Biochemist: The target is a bacterial cytidine deaminase: MQIDQKNSNKPLINKLKDGEIKKILKFASDVAQNAYSPYSKFKVGACVLYEDGNAYTGCNVENASYGLTLCAERTAISSAIADGQKSKIVAIAIYSPNAKLCYPCGACRQWIAEFSKDASIIVENAEGKPQIFSIKELLPHTFEL

The starting minibinder is: SPARVELDDGGDYTLIAPAPGRPPILIISADSKDEQRRIIRDNRDYLKRRYDVTDDEIDDLLRQVDRLR

Here is the predicted structure of the unmutated complex.
């Protein structure tokens, strides 16, 4: 199996396993420490996993004009695009040390839906365990042109 | 830290590329030792180019797979 020769019909990662879930949550947790959040003090990290096995992290980067704030999910996806990623998103883990059940906001849900209709969204629940949603569950009517 | 092959609680084998906490990060999932070894061997040149690992580090990853469990 050649990692750098991807076929959308035969992905390297096609089923999300417990080990991968725990690992990408860990990466999200680690990168959350780097958040630039002087206004809200709310730190978020994200890790996006692609079908080719590559993972990318991002954290929130706030701006005094909140319309310019970049969420952790968008910074992670932007890093993947900048890396030349062409495969599909399998999962996005989102973690905050400041809150449980750190769901993506509506804008970030639409951002994620742009690149995958079936990505898994992974958050940590109140009991400290992974909880998994599909992007479709979180944004059932996507904007399409 | 150097790259690791891990066995999780569910028995899955996962390669984590070197330079933890820094891109690039590669997760490779396999259901058996044989599959994990095959993926590592089949992608030696990719791992060297993309993750700047040496042949010695790849050989160490293969030894780590043999020691799992």
């Amino acid at each position: 199996m050649q990692i750098d020769q991807k076929n959308s019909n035969k992905p390297l990662i096609n089923k999300l396993k417990d080990g991968e879930i725990k690992k990408i949550l860990k990466f999200a947790s680690d990168v959350a420490q780097n958040a630039y959040s002087p206004y809200s003090k709310f730190k978020v990290g994200a890790c996006v996993l692609y079908e080719d096995g590559n993972a990318y992290t991002g954290c929130n980067v706030e701006n005094a004009s909140y319309g310019l704030t970049l969420c952790a999910e968008r910074t992670a996806i932007s890093s993947a695009i900048a890396d030349g990623q062409k495969s599909k998103i399998v999962a996005i883990a989102i973690y905050s040390p400041n809150a449980k059940l750190c769901y993506p906001c509506g804008a970030c849900r639409q951002w994620i839906a742009e690149f995958s209709k079936d990505a898994s969204i992974i958050v940590e629940n109140a009991e400290g365990k992974p909880q998994i949603f599909s992007i479709k569950e979180l944004l059932p009517h996507t904007f399409e042109l | 830290s150097p790259a690791r092959v891990e066995l999780d609680d569910g028995g899955d084998y996962t390669l984590i590329a070197p330079a933890p906490g820094r891109p690039p990060i590669l997760i490779i999932s396999a259901d058996s030792k044989d599959e994990q070894r095959r993926i590592i061997r089949d992608n030696r040149d990719y791992l060297k180019r993309r993750y700047d690992v040496t042949d010695d580090e790849i050989d160490d990853l293969l030894r780590q797979v043999d020691r799992l469990r």

Structural biologist: All structures and effects on binding here are a model's predictions, presumably reasonable guesses, not measurements.

Biochemist: Consider Q36A in the binder. Does it raise, lower or preserve binding?

Structural biologist: It is predicted to raise it, so A36 is carried forward. Neither side chain at this first-helix position holds a contact with the target, so the gain has no direct explanation. Elsewhere, binder D12 gains a hydrogen bond to the backbone of target D18, while binder S29 loses one to target E20.

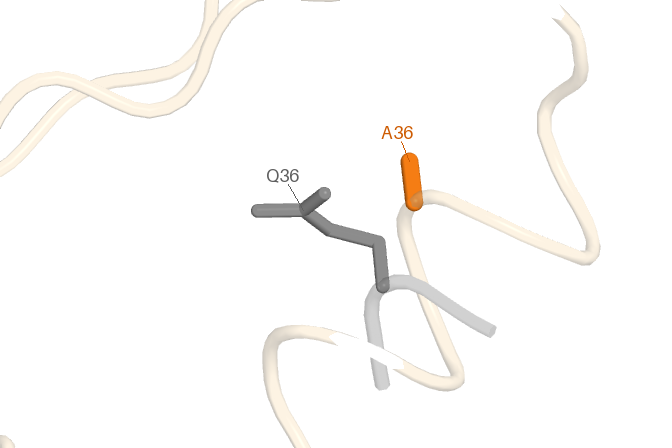
Q36A, with the old side chain gray and the new one orange; target residues, blue in close-ups, are too distant to appear. Each close-up shows one of several predicted models, with close polar atoms joined by dashes; a bond that most other predictions lack is treated as absent in the text.

Biochemist: What does D12Q do to complex formation?

Structural biologist: It is predicted to leave it unaffected, and is not kept. On the binder's second strand, glutamine does what aspartate does, resting against target K17 and hydrogen bonding to the backbone of target D18 and G19. Those contacts apparently need no negative charge.

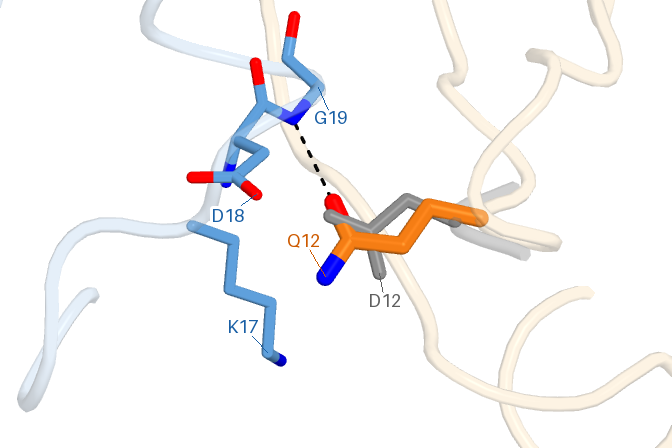
D12Q beside target K17, D18 and G19.

Biochemist: Does D12Q together with R38Q make a better or a worse binder?

Structural biologist: Neither; the prediction stays comparable, and both are set aside. Binder Q12 keeps the hydrogen bonds to target D18 and G19 but leaves target K17, which forms a salt bridge with binder D31. Position 38, in the binder's first helix, has no lasting target contact either way.

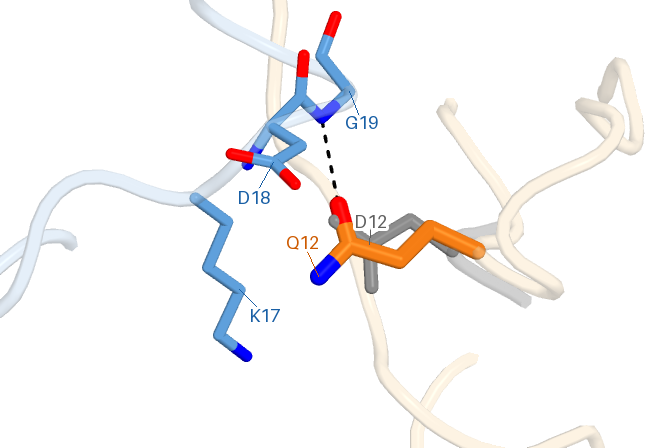
D12Q from the paired mutations, with target K17, D18 and G19.

Biochemist: After I27T, does the binder hold the target more or less avidly?

Structural biologist: Apparently neither; modelled binding looks unchanged, so isoleucine stays. On the binder's third strand, the smaller, more polar threonine gives up packing with target F27 and A55. It retains target E20 and K23 and the backbone hydrogen bond to target G53, which may matter more.

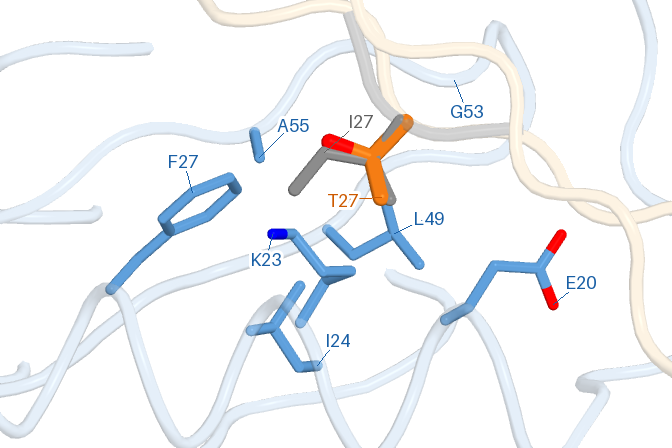
I27T among target E20, K23, F27, G53 and A55.

Biochemist: Take G10E. Is binding raised, lowered or preserved?

Structural biologist: Preserved, by prediction, and the mutation is not adopted. The glycine in this binder loop only grazes target K22. Glutamate reaches target D18 and lies against it, but both are negative, so repulsion may cancel the added packing.

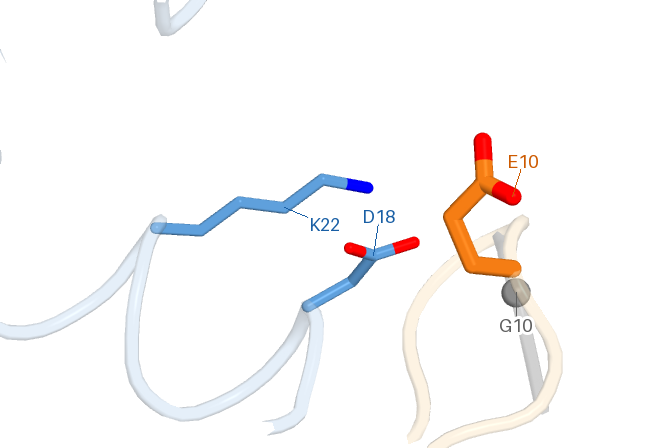
G10E with target D18 and K22.

Biochemist: How does T14S affect complex formation?

Structural biologist: It is predicted to be disfavored. Binder T14, on the second strand, only brushes target G19, E20 and K23, yet with serine the binder cannot be placed reliably. Such light contacts don't explain that. Threonine's branched side chain favors strand structure, so it may be supporting the binder's own sheet.

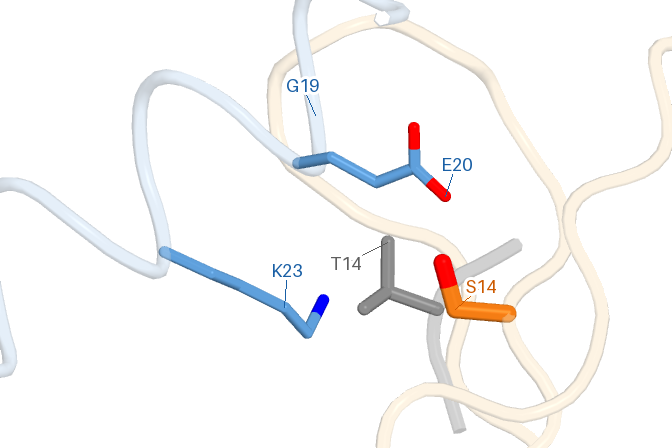
T14S near target G19, E20 and K23.

Biochemist: Would you judge the binder better or worse with L26N and Y46I?

Structural biologist: Far worse, in the prediction. In the best design so far, third-strand L26 rests on target G53, and first-helix Y46 hydrogen bonds to target N54. The variant has no trustworthy placement. Asparagine removes a nonpolar surface and isoleucine lacks the hydroxyl, but this round cannot separate their effects.

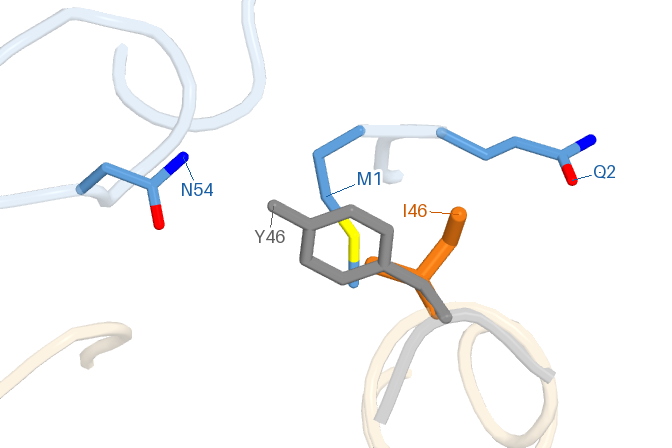
Y46I, overlaid on the earlier design's pose, with target M1, Q2 and N54.

Biochemist: With E6M and D12P, is binding more or less avid?

Structural biologist: Less avid, the model suggests, and the binding position becomes uncertain. Methionine cannot form the salt bridge that binder E6, on the first strand, makes with target K23. Proline replaces binder D12, which contacts target K17, D18 and G19, and may distort the second strand. Either could be responsible.

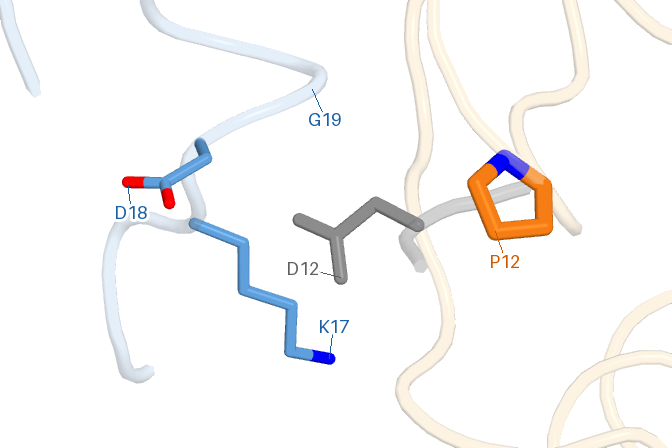
D12P beside target K17, D18 and G19.

Biochemist: Consider E6Y with T14N. Do they raise, lower or preserve binding?

Structural biologist: They lower predicted binding sharply, leaving no dependable complex to inspect. Tyrosine lacks the charge that pairs binder E6 with target K23. Asparagine replaces the lightly contacting binder T14 and generally suits strands less well. Both may contribute.

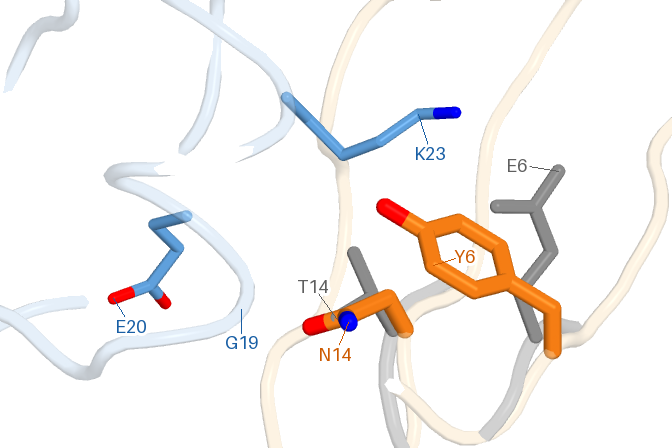
T14N and E6Y, overlaid on the earlier design's pose, with target G19, E20 and K23.

Biochemist: Predict the effect of D12S and P24S on complex formation.

Structural biologist: It is predicted to be strongly favored, and this becomes the best design so far. Binder S12 merely skims target D18 and G19, giving up aspartate's hydrogen bonds. In the loop before the third strand, binder S24 keeps proline's packing against target N54 and Y56 and adds a hydrogen bond to that asparagine. Nearby, binder R22 gains a salt bridge and a hydrogen bond to target D83, and binder P23 settles against the same residue. That points toward the loop, though neither mutation is tested alone.

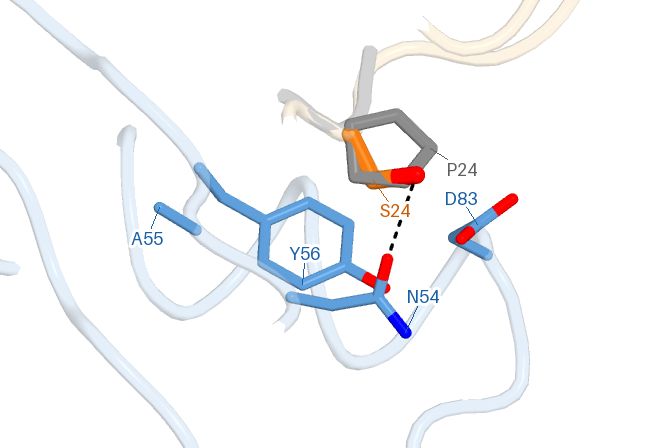
P24S with target N54, A55, Y56 and D83.

Biochemist: Do L26Y and R50S turn that into a better or a worse binder?

Structural biologist: A much worse one, as computed. Binder Y26 still lies on target G53, as leucine does. In the binder's first helix, the short, neutral S50 loses arginine's salt bridge to target D83 and hydrogen bond to target N54. The cost could come from those lost bonds, the ring's bulk, or both.

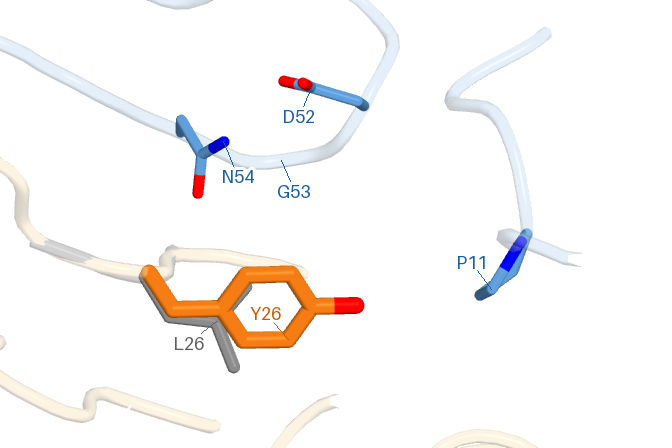
L26Y near target P11, D52, G53 and N54.

Biochemist: After E6I and S29D, does it bind more or less avidly?

Structural biologist: Far less avidly, by prediction. Binder I6 hardly reaches target K23, and that salt bridge is gone. On the third strand, binder S29 nestles against target K17, G19 and E20. Aspartate stays there but brings a negative charge beside target E20, so the pair plausibly removes an attraction and adds a repulsion.

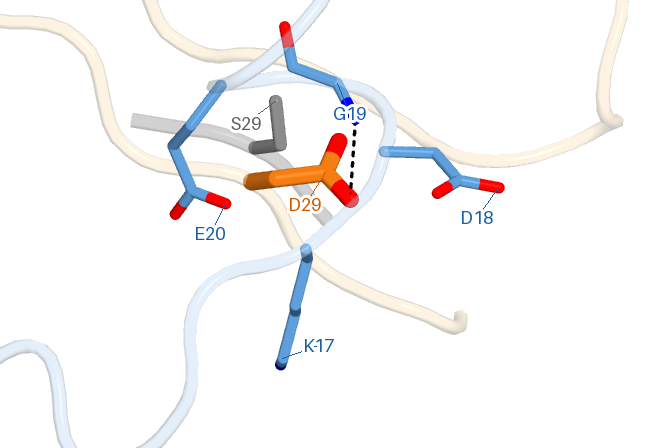
S29D beside target K17, D18, G19 and E20.

Biochemist: Take E6Y alone. Is binding raised, lowered or preserved?

Structural biologist: Lowered, in the model. The ring leans on target K23 in place of glutamate's salt bridge, and binder D8 and D9 lose their salt bridges to target K22. These lysines on the target helix seem to prefer acidic partners, which fits the rounds with methionine and isoleucine too.

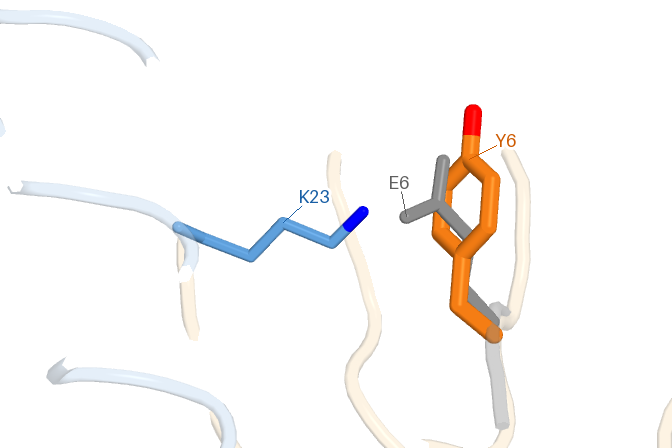
E6Y with target K23.

Biochemist: What does I27T do to complex formation in the best design so far?

Structural biologist: It is predicted to leave it unaffected, so isoleucine again stays. Threonine loses target A55 but keeps target E20, K23 and F27, along with the backbone bond to target G53. Both side chains branch near the backbone, which may preserve the strand pairing.

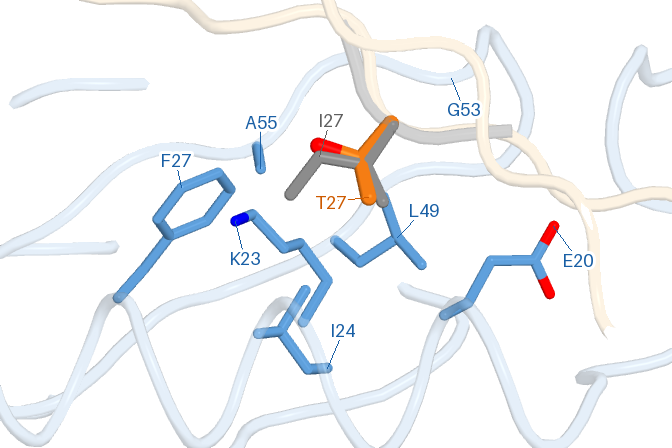
I27T surrounded by target E20, K23, F27, G53 and A55.

Biochemist: Is the binder better or worse with S24F and L26Y?

Structural biologist: Much worse, according to the prediction. Binder F24 touches target Y56 but loses serine's packing and hydrogen bond with target N54, and binder R22 lets go of target D83. Binder Y26 remains on target G53. Two rings may be too bulky here, though their shares are unknown.

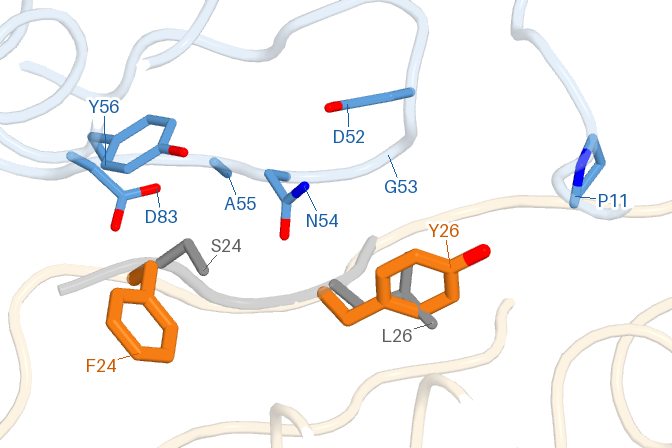
S24F and L26Y with target G53, N54, Y56 and D83.

Biochemist: After S12Q and P18D, is the target bound more or less avidly?

Structural biologist: More avidly, the model suggests, and both are carried forward. The longer binder Q12 reaches target K17 and hydrogen bonds to the backbone of target D18 and G19, which serine only skims. Binder loop position 18 has no persistent target contact before or after, and binder S24 loses its hydrogen bond to target N54. Glutamine is the visible explanation, but it is no better than aspartate in earlier rounds, and P18D may act indirectly.

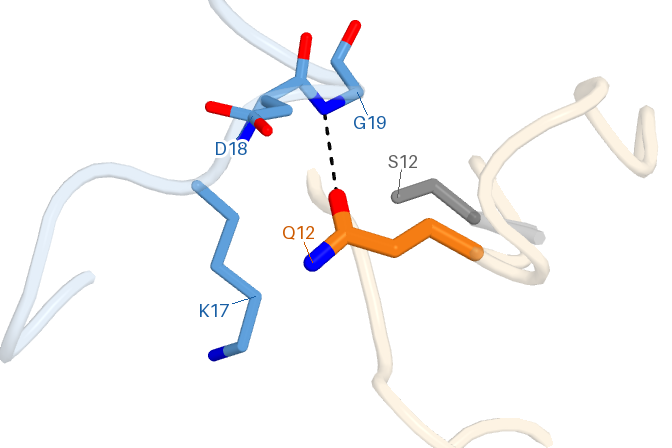
S12Q beside target K17, D18 and G19.

Biochemist: Consider D31P with R49L. Do they raise, lower or preserve binding?

Structural biologist: They lower predicted binding greatly. In a binder loop, proline loses aspartate's contact with target K17. In the first helix, R49 rests on target Q2, whereas leucine meets target Y66 as the whole binder shifts. Binder Q12 also loses its contacts. The new leucine contact probably reflects that displacement, which either mutation could cause.

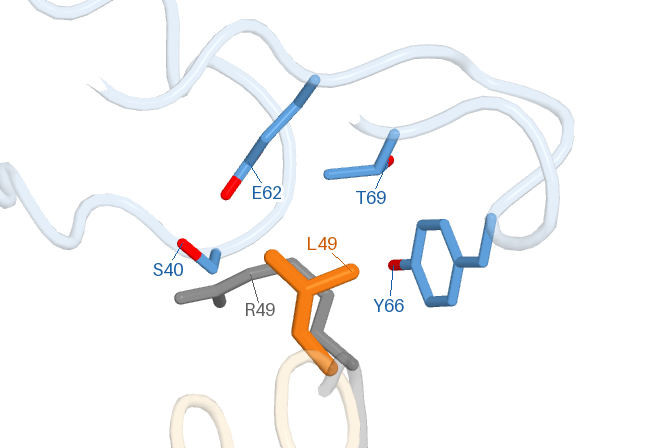
R49L, with the old binder overlaid on the new pose, near target S40, E62, Y66 and T69.

Biochemist: Predict the effect of S24V on complex formation.

Structural biologist: It is predicted to be disfavored, so serine stays. Valine also sits against target N54 and Y56, but neighboring binder P23 comes away from target Y56 and D83. Serine's hydrogen bond is already absent in this design, so a change in loop shape is the likelier cause.

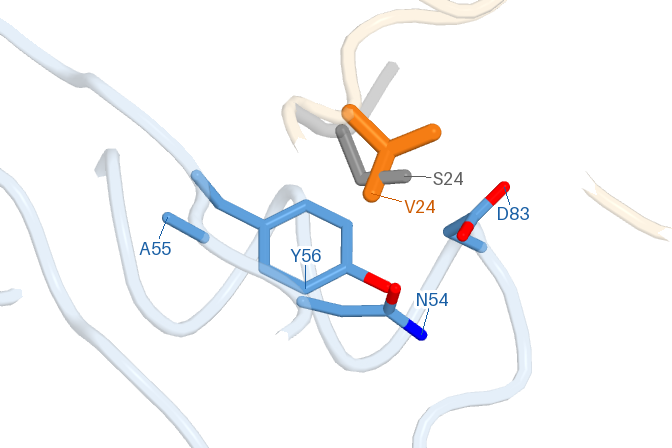
S24V with target N54, A55, Y56 and D83.

Biochemist: Which design ranks best overall?

Structural biologist: The one differing from the start by D12Q, P18D, P24S and Q36A. It ranks far above the start, with a confidently predicted interface: SPARVELDDGGQYTLIADAPGRPSILIISADSKDEARRIIRDNRDYLKRRYDVTDDEIDDLLRQVDRLR

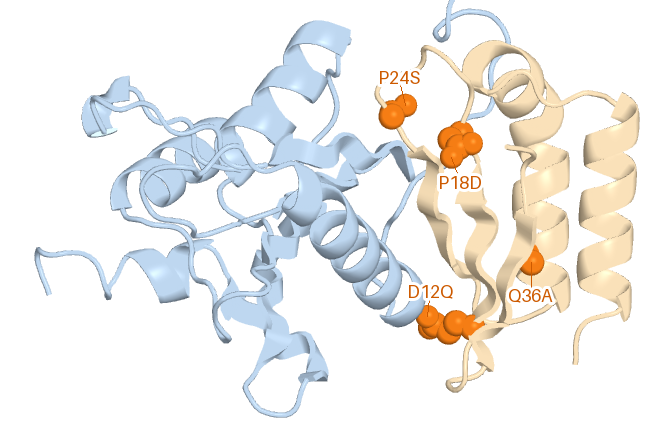
The final complex, with the target pale blue, the binder pale orange and side chains that differ from the start as orange spheres.

Biochemist: What does this target want from a binder?

Structural biologist: The predictions favor a strand that pairs with the target's backbone, binder I25 with target A55 and binder I27 with target G53. Both isoleucines also touch target F27, though threonine is tolerated at 27. Around that strand they favor complementary charges: binder E6 and D8 against target K23 and K22, binder E35 against target K17, and binder R50 against target D83. Binder Y46 and Y51 supply hydrogen bonds to target N54.

Elsewhere on the binder, they favor a small serine at 24, threonine at 14, and a polar residue such as glutamine at 12 to reach the target's backbone. They disfavor tyrosine for the acid at 6, serine at 14 and valine at 24. Less certainly, since these appear only in pairs, they argue against rings at 24 or 26, asparagine at 14 or 26, an acid at 29, proline at 12 or 31, and replacing binder Y46, R49 or R50.